Engineer: The target is a MoaD/ThiS family protein from Actinomycetes: MPHLIVPGSWHNVTSGKVRSELPAANLRELLDTFVRSHPEAGYRLYSPAGELLPYHLFLVDGEQVPRTTPADDVELAPGSRVEIIAPLAGG

The starting binder is an antibody Fv: VH: QVQLVQSGAEVKKPGASVKVSCKAFGYTFTRSIIHWVRQAPGQGLEWVGWIVIKINATNYAQKFQGRVTMTRDTSISTAYMELSRLRSDDTAVYYCARGDIIDDTDMIWGQGTMVTVSS VL: DIQMTQSPSSVSASVGDRVTIACRASESIYDDLNWYQQRPGKAPQLLIYAANNLASGVPSRFSGSGSGTDFTLTINSLQPEDFATYYCQQSYGESMTFGGGTKLEIK

A model of the two together, with the target as the first chain:
């Protein structure tokens, strides 16, 4: 299963759990599965309309996901490491 | 140990530019988020912007859009902030601060760089 | 930008006192609020993140509370080293903004 790694500053959303293994074939599915497990992550990731917020940056296996690539087009392999970058200053 | 060392104090005239450096020691520079925060004498903190080193992504406070540029040189583990068209109300101490892209609650601050703008 | 209003601007207190500092955001920032401590002549240091989580090495006499728009920093049993300026800072929006600061002075 892919690994999702969230910033330590998201402590309240995850009850301190910064790493999760979640079933997903793509980035959008990974984030949706994460929010199902951690509903309060929704306001950090999605607008009220369900659009992915532009403030965060994503690394997949250490490489930047281009901001123009739709999240459901970002394929994940078994064991892929996905990191969310949410600068402390917002973003 | 982990440390940020900033360039020395600068005295500038209105209309000039200043480039402040922030050199990192003791950790992986490429996994850093570098924030720039300024403080005018006797005043509060004001965010200038951030740079994510690995991907060279930047975000600037609206007040500084068009006047600030944040860059880095990974070969020497150094981040830069350049502020142009200086005016007297840009007089401040400029801080760099670093967090890891994931372990972002363990922030390290530089010592600050005094920039004085006077005619 | 999200505006952060901090009150009071200064407070005078004695060692052992309980001190409360308020911070208000112009719109909901959920729990995306940090507190910083700045001692005279020093760089700021992160004190509390995500409204109520102590940063590493911060004494338990510090606590944070609130969500949405209204937040509080509390210092129980004030110590001599706590005389500093305290800033709140939101990290929810597209940009970081700080409150105006609260200077805590010894009486």
């Amino acid at each position: 299963m892919p690994h999702l790694i969230v910033p330590g500053s998201w402590h309240n959303v995850t009850s301190g759990k910064v790493r999760s293994e979640l079933p997903a074939a793509n980035l959008r599915e990974l984030l949706d599965t994460f929010v199902r497990s951690h509903p309060e992550a929704g306001y950090r990731l999605y607008s009220p309309a369900g659009e992915l917020l532009p403030y965060h940056l994503f690394l997949v296996d250490g490489e930047q996901v281009p901001r123009t690539t739709p999240a459901d087009d970002v394929e994940l392999a078994p064991g892929s490491r996905v990191e969310i970058i949410a600068p402390l200053a917002g973003g | 140990q982990v440390q940020l060392v900033q360039s020395g104090a600068e005295v500038k005239k209105p209309g000039a530019s200043v480039k402040v450096s922030c050199k990192a020691f003791g950790y992986t520079f490429t996994r850093s988020i570098i924030h720039w925060v300024r403080q005018a004498p006797g005043q509060g903190l004001e965010w200038v912007g951030w740079i994510v080193i690995k991907i060279n992504a930047t975000n600037y406070a609206q007040k500084f859009q068009g006047r600030v540029t944040m860059t880095r040189d990974t070969s020497i583990s150094t981040a830069y902030m350049e502020l142009s068209r200086l005016r007297s109300d840009d007089t401040a101490v400029y801080y760099c601060a670093r967090g890891d892209i994931i372990d972002d609650t363990d922030m390290i601050w530089g010592q600050g760089t005094m920039v004085t703008v006077s005619s | 930008d999200i505006q952060m209003t901090q009150s009071p601007s200064s407070v005078s207190a004695s060692v052992g006192d309980r001190v409360t500092i308020a911070c208000r955001a112009s719109e909901s920032i959920y729990d995306d609020l940090n507190w910083y401590q700045q001692r005279p002549g020093k760089a700021p240091q992160l004190l509390i993140y995500a409204a109520n989580n102590l940063a590493s090495g911060v004494p338990s006499r510090f606590s944070g509370s609130g969500s949405g728009t209204d937040f509080t920093l509390t210092i129980n049993s004030l110590q001599p080293e706590d005389f500093a300026t305290y800033y709140c800072q939101q990290s929810y929006g597209e940009s970081m903004t700080f409150g105006g600061g609260t200077k805590l002075e010894i009486k």

How does it sit?

Analyst: All structures and outcomes here are computed, not measured. With each chain numbered sequentially, the heavy chain covers target Leu57, Ile85 and Pro87, and its CDR-H3 loop hydrogen-bonds to target Gly8 and Ser9. The light chain meets target Asn12, Tyr43 and Arg44. Both reach the target's tail at Leu88 and Ala89.

Engineer: True or false: heavy-chain Trp50Leu + Asp104Arg strengthens binding.

Analyst: False; predicted binding is far weaker. Heavy-chain Trp50 rested against target Leu57 and Pro87, while heavy-chain Asp104 hydrogen-bonded to target Ser9. Leucine offers less surface and arginine reverses the charge, but no reliable pose emerges to show which matters.

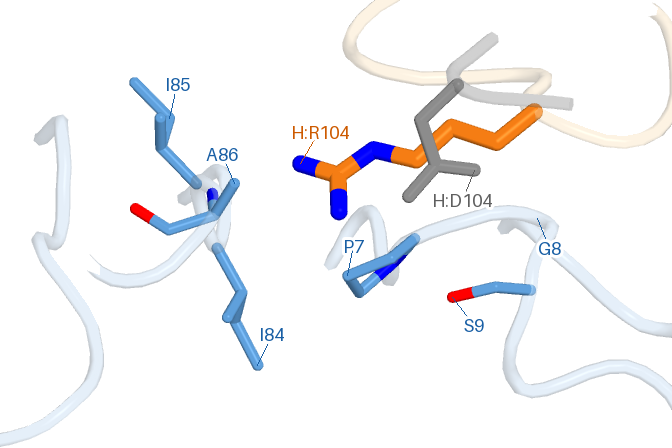
Heavy-chain Asp104Arg near target Gly8 and Ser9, with the old side chain gray, the new one orange and target residues blue. Throughout, dashed lines are the polar contacts of just the one model drawn; some don't hold up in repeat predictions, and the text doesn't count them.

Engineer: Does heavy-chain Val52Gln + Thr105Asn enhance affinity over the start?

Analyst: No, predicted affinity is greatly diminished. Heavy-chain Val52 touched target Ile85, and heavy-chain Thr105 touched target Ser9. Polar glutamine may suit the greasy isoleucine poorly, though the variant's placement is uncertain.

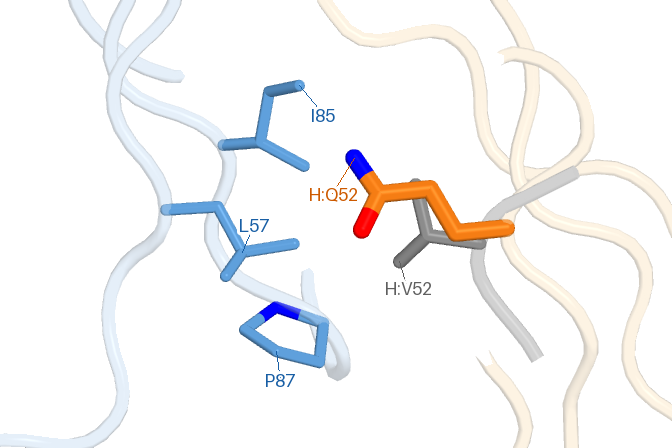
Heavy-chain Val52Gln near target Leu57, Ile85 and Pro87.

Engineer: With heavy-chain Asp104Gly + light-chain Tyr92Lys, is the binder less sticky?

Analyst: Yes, it is predicted to be. The glycine gains a backbone bond to target Gly91, and the lysine meets target Tyr55. However, the hydrogen bonds to target Ser9 and a salt bridge to target Glu83 disappear, probably outweighing those gains.

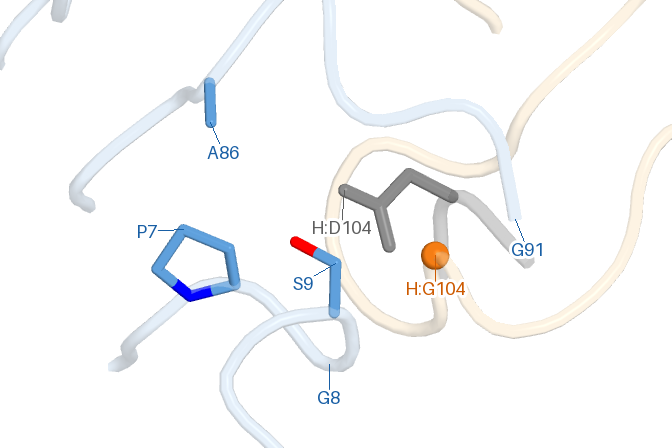
Heavy-chain Asp104Gly near target Ser9 and Gly91.

Engineer: Is binding lower or higher after light-chain Asn52Ser + Ser91Glu + Ser95Arg?

Analyst: Much lower, in the prediction. The asparagine hydrogen-bonded to target Asn12, light-chain Ser91 grazed target Leu88 and Ala89, and light-chain Ser95 had no lasting contact. Charge beside that nonpolar stretch may be costly, but there is no dependable pose to check.

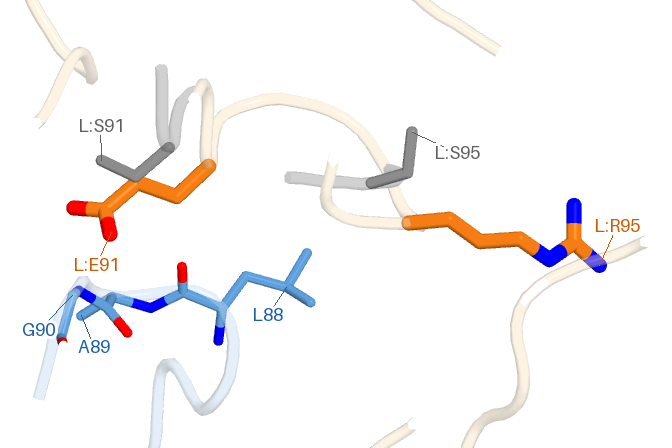
Light-chain Ser91Glu + Ser95Arg near target Leu88, Ala89 and Gly90.

Engineer: Heavy-chain Thr28Asn + Gly99Thr + light-chain Asp31Trp: good or bad for binding?

Analyst: Good; predicted affinity rises, making this the current lead. The tryptophan trades polar bonds with target Asn12, Tyr43 and Arg44 for packing against that tyrosine, which light-chain Asp32 now also engages. Neither heavy-chain position steadily touches the target, though either could contribute through loop shape.

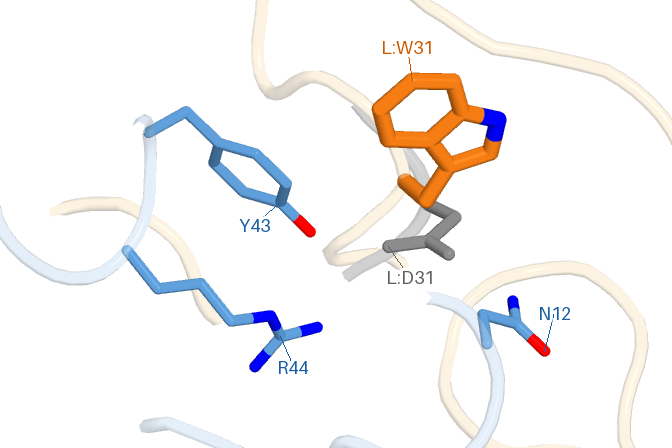
Light-chain Asp31Trp near target Asn12, Tyr43 and Arg44.

Engineer: True or false: heavy-chain Ile55Val + Ile101Met + Ile102Tyr strengthens binding.

Analyst: False; predicted binding is essentially unchanged, so the current lead stays. The valine loosens contact around target Leu59, the methionine still covers target Ile85, and the tyrosine adds a hydrogen bond to target Glu83. Several light-chain bonds to target Asn12 vanish, so gains and losses may cancel.

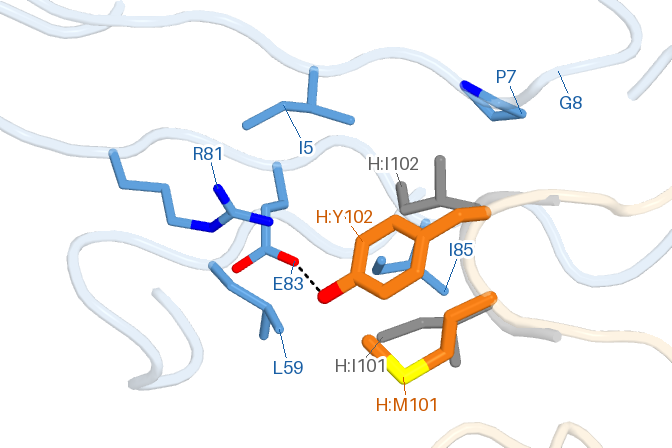
Heavy-chain Ile102Tyr + Ile101Met near target Ile5, Glu83 and Ile85.

Engineer: Does heavy-chain Lys54Asp + light-chain Tyr49Arg enhance affinity?

Analyst: Yes, predicted affinity is enhanced, and this becomes the current lead. Heavy-chain position 54 lets go of target Leu59, while light-chain framework position 49 shifts from target Ser9 to Gly91. New hydrogen bonds reach the target backbone at Pro87, Gly90 and Gly91, suggesting a better-held tail.

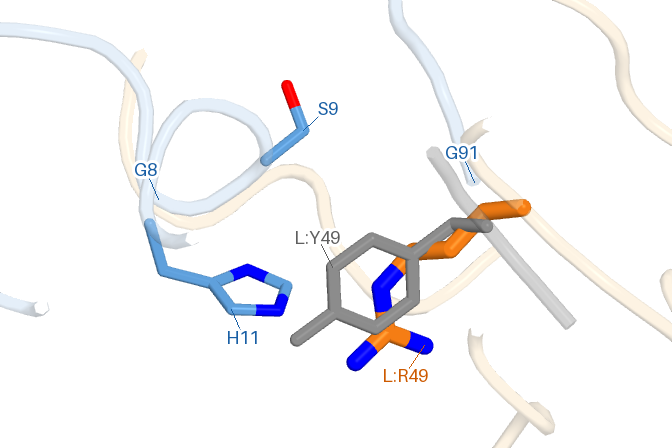
Light-chain Tyr49Arg near target Ser9 and Gly91.

Engineer: Does light-chain Trp31Asp + Arg49Tyr make the binder less sticky?

Analyst: Yes, less sticky, as modelled. The aspartate regains target Asn12 and Arg44, and the tyrosine returns to target Ser9. Hydrogen bonds to target Tyr43, Pro87 and Gly91 are lost, which may cost more.

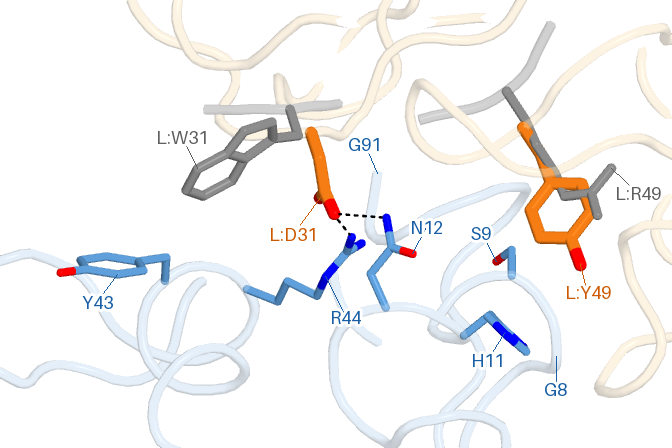
Light-chain Trp31Asp + Arg49Tyr near target Ser9, Asn12, Arg44 and Gly91.

Engineer: Is binding lower or higher after light-chain Trp31Asp + Ser91Gly?

Analyst: Lower, by prediction. The aspartate bonds to target Tyr43 and Arg44, while the glycine, like the serine, only brushes target Leu88 and Ala89. Heavy-chain bonds to target Pro87 and Gly91 again drop out, a possible cause.

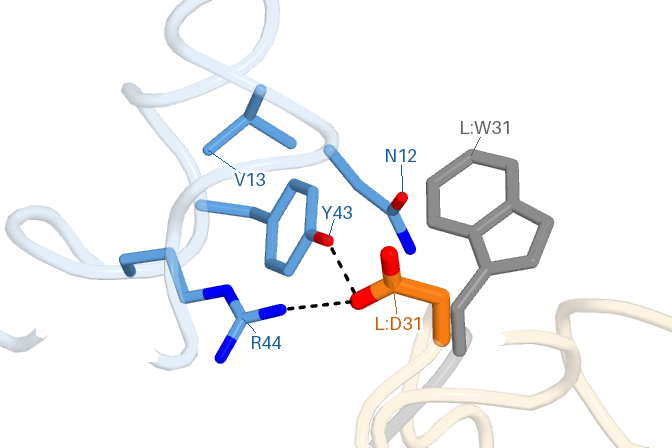
Light-chain Trp31Asp near target Asn12, Tyr43 and Arg44.

Engineer: Heavy-chain Asp54Lys + light-chain Trp31Asp + Ser91Gly: good idea or bad?

Analyst: Neither; predicted binding holds steady, and the current lead stays. The lysine recovers target Leu59, the aspartate exchanges target Tyr43 for Asn12 and Arg44, and the glycine still makes little contact. Only the lysine differs from the previous round, so it appears helpful in this setting.

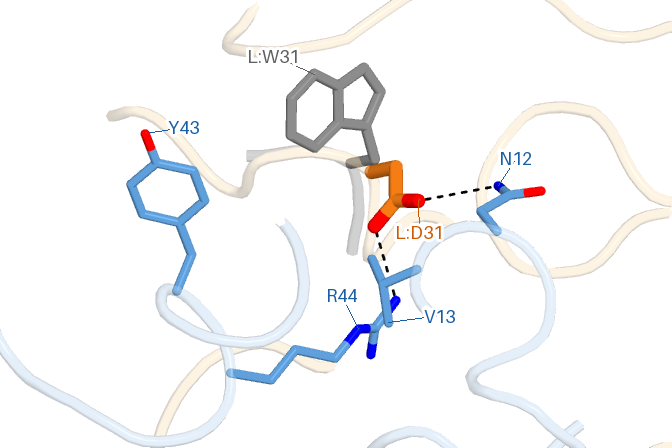
Light-chain Trp31Asp beside target Asn12, Val13, Tyr43 and Arg44.

Engineer: True or false: heavy-chain Trp50Phe + Ile102Leu + light-chain Ser95Trp strengthens binding.

Analyst: False; computed binding is far weaker. The phenylalanine keeps target Pro87 but loses Leu57, the leucine retains target Ile5 and Gly8, and the new tryptophan finds no steady partner. Hydrogen bonds along the tail also rearrange. The smaller ring may be responsible, but it is not tested alone.

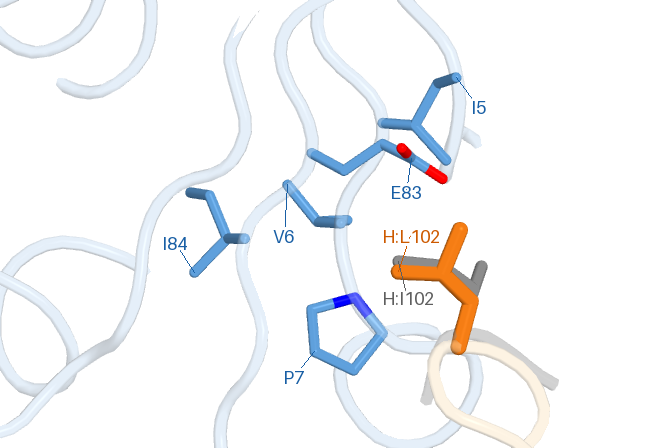
Heavy-chain Ile102Leu near target Ile5 and Glu83.

Engineer: Does light-chain Trp31Asp + Arg49Tyr + Ser91Gly enhance affinity?

Analyst: Yes, modelled affinity is enhanced, and this is now the current lead. The aspartate replaces ring packing with bonds to target Asn12, Tyr43 and Arg44. The tyrosine moves back to target Ser9, and heavy-chain Met107 gains a backbone bond to target Gly91.

With light-chain Trp31Asp, either partner mutation alone fell short, so they appear to work together. The glycine itself hardly touches the target; it may leave room for the tail to settle.

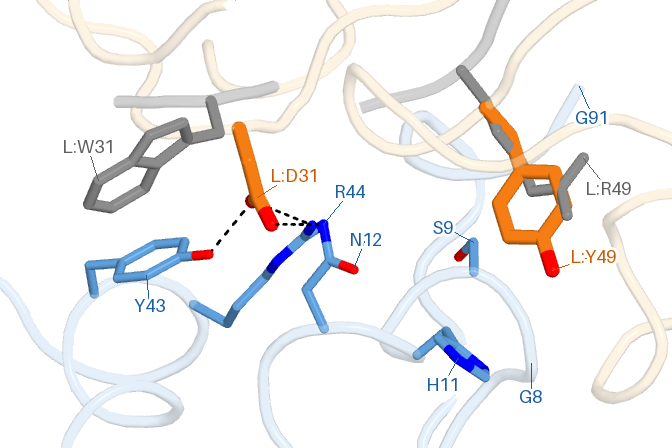
Light-chain Trp31Asp + Arg49Tyr near target Ser9, Asn12, Tyr43 and Arg44.

Engineer: With light-chain Tyr30Arg + Gly91Pro, is the binder less sticky?

Analyst: Yes, far less, the prediction says. The arginine keeps the tyrosine's contact with target Tyr43. The proline presses against target Gly90 and Gly91, while heavy-chain bonds to target Pro87 and Gly91 disappear. Its rigid ring may displace the tail.

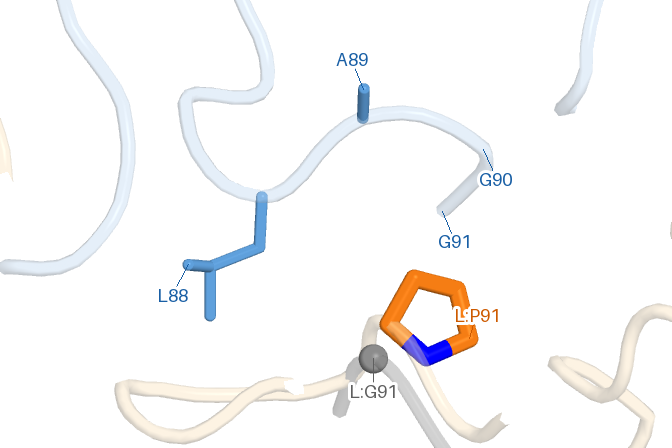
Light-chain Gly91Pro near target Leu88 through Gly91.

Engineer: Is binding lower or higher after light-chain Asp31Asn + Gly91Ser?

Analyst: Predicted binding is much lower. Neutral asparagine loses the salt bridge to target Arg44 and the hydrogen bonds to target Asn12 and Tyr43. The serine leans on target Leu88, while heavy-chain Asp104 releases the tail. Both lost charge and crowding could contribute.

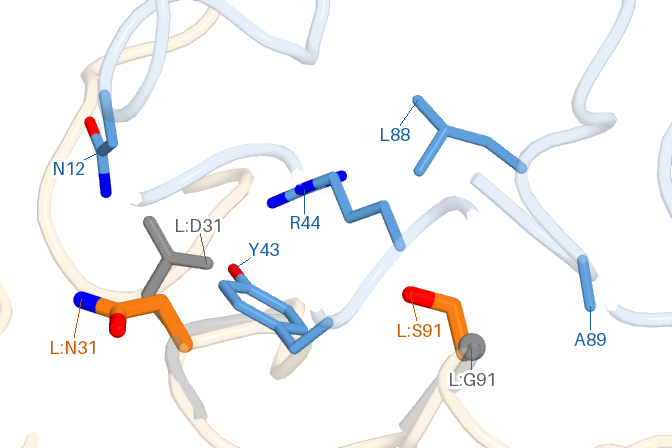
Light-chain Asp31Asn + Gly91Ser near target Asn12, Arg44 and Leu88.

Engineer: Heavy-chain Met107Ser + light-chain Tyr92Trp + Met96Leu: good or bad?

Analyst: Neither; expected binding holds steady, and none is kept. The serine still hydrogen-bonds to target Gly91, the tryptophan extends from target Tyr43 to Arg44, and the leucine still covers target Leu88. Each seems to do much the same job as its predecessor.

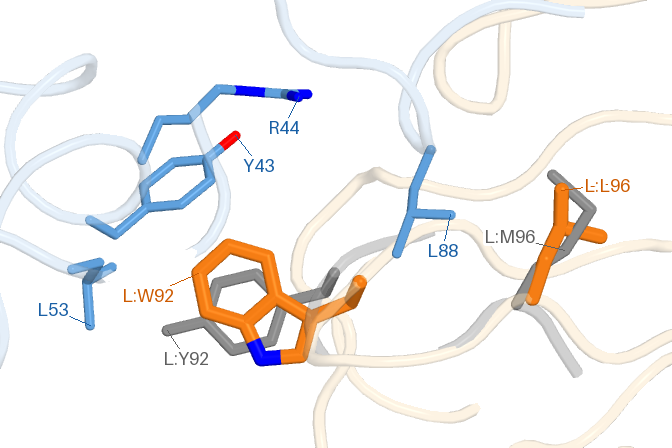
Light-chain Tyr92Trp + Met96Leu near target Tyr43, Arg44 and Leu88.

Engineer: True or false: heavy-chain Asp104Thr + light-chain Asp32Glu strengthens binding.

Analyst: False; predicted binding weakens sharply. The threonine holds the tail but loses the aspartate's hydrogen bonds to target Gly8 and Ser9. The glutamate preserves the salt bridge to target Arg44, making the threonine the likelier cause.

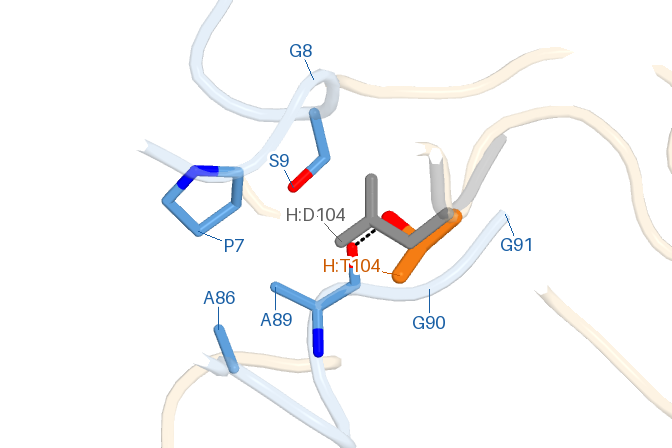
Heavy-chain Asp104Thr near target Gly8, Ser9 and Gly91.

Engineer: Does heavy-chain Asp106Lys + light-chain Asp31Ala + Gly93Tyr enhance affinity?

Analyst: No, computed affinity is greatly diminished. The lysine loses a backbone bond to target Gly91, and the alanine gives up target Asn12, Tyr43 and Arg44. The tyrosine, like the glycine, merely skims target Tyr55 and Leu88, apparently offering no compensation.

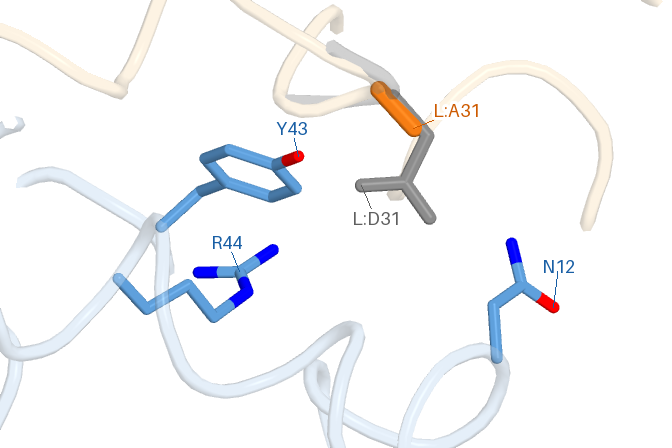
Light-chain Asp31Ala near target Asn12, Tyr43 and Arg44.

Engineer: Is binding lower or higher after heavy-chain Asp106Glu + light-chain Gly91Ser + Glu94Gln?

Analyst: Far lower, as predicted. The glutamine keeps target Tyr55 and adds a bond to the backbone of target Pro54, while the serine grazes the tail. However, heavy-chain positions 106 and 107 lose their backbone bonds to target Gly91, again suggesting an unseated tail.

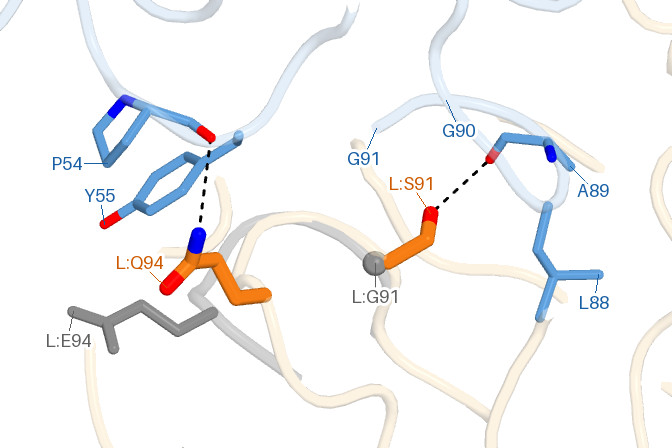
Light-chain Glu94Gln + Gly91Ser near target Pro54, Tyr55 and Leu88.

Engineer: Which design ranks best overall?

Analyst: The one from round twelve, predicted to bind far better than the start. It carries heavy-chain Thr28Asn + Lys54Asp + Gly99Thr + light-chain Ser91Gly: VH: QVQLVQSGAEVKKPGASVKVSCKAFGYNFTRSIIHWVRQAPGQGLEWVGWIVIDINATNYAQKFQGRVTMTRDTSISTAYMELSRLRSDDTAVYYCARTDIIDDTDMIWGQGTMVTVSS VL: DIQMTQSPSSVSASVGDRVTIACRASESIYDDLNWYQQRPGKAPQLLIYAANNLASGVPSRFSGSGSGTDFTLTINSLQPEDFATYYCQQGYGESMTFGGGTKLEIK

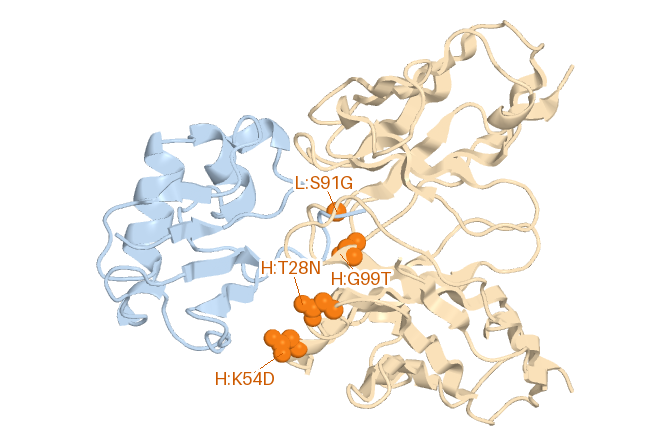
The whole final complex, with the target pale blue, the binder pale orange and side chains that differ from the start as orange spheres.

Engineer: What does this target want from a binder?

Analyst: The predictions favor holding the target's tail by its backbone, through heavy-chain His35, Asp104, Asp106 and Met107 and light-chain Asn34. Glycine suits light-chain position 91 when paired with light-chain Tyr49.

They also favor aspartate at heavy-chain 104 for target Gly8 and Ser9, acidic side chains at light-chain 31 and 32 for target Arg44, and asparagines at light-chain 52 and 53 for target Asn12. Tryptophan at light-chain 31 is an alternative in some backgrounds. The target's nonpolar Ile5, Leu57, Ile85, Pro87 and Leu88 call for hydrophobic cover, supplied by heavy-chain Trp50, Val52, Ile101 and Ile102 and light-chain Met96.

They disfavor shrinking heavy-chain Trp50, making heavy-chain Val52 polar, replacing heavy-chain Asp104 or Asp106, putting small neutral residues at light-chain 31, and crowding light-chain 91. Because the mutations came in groups, most of these single-position lessons remain inferences.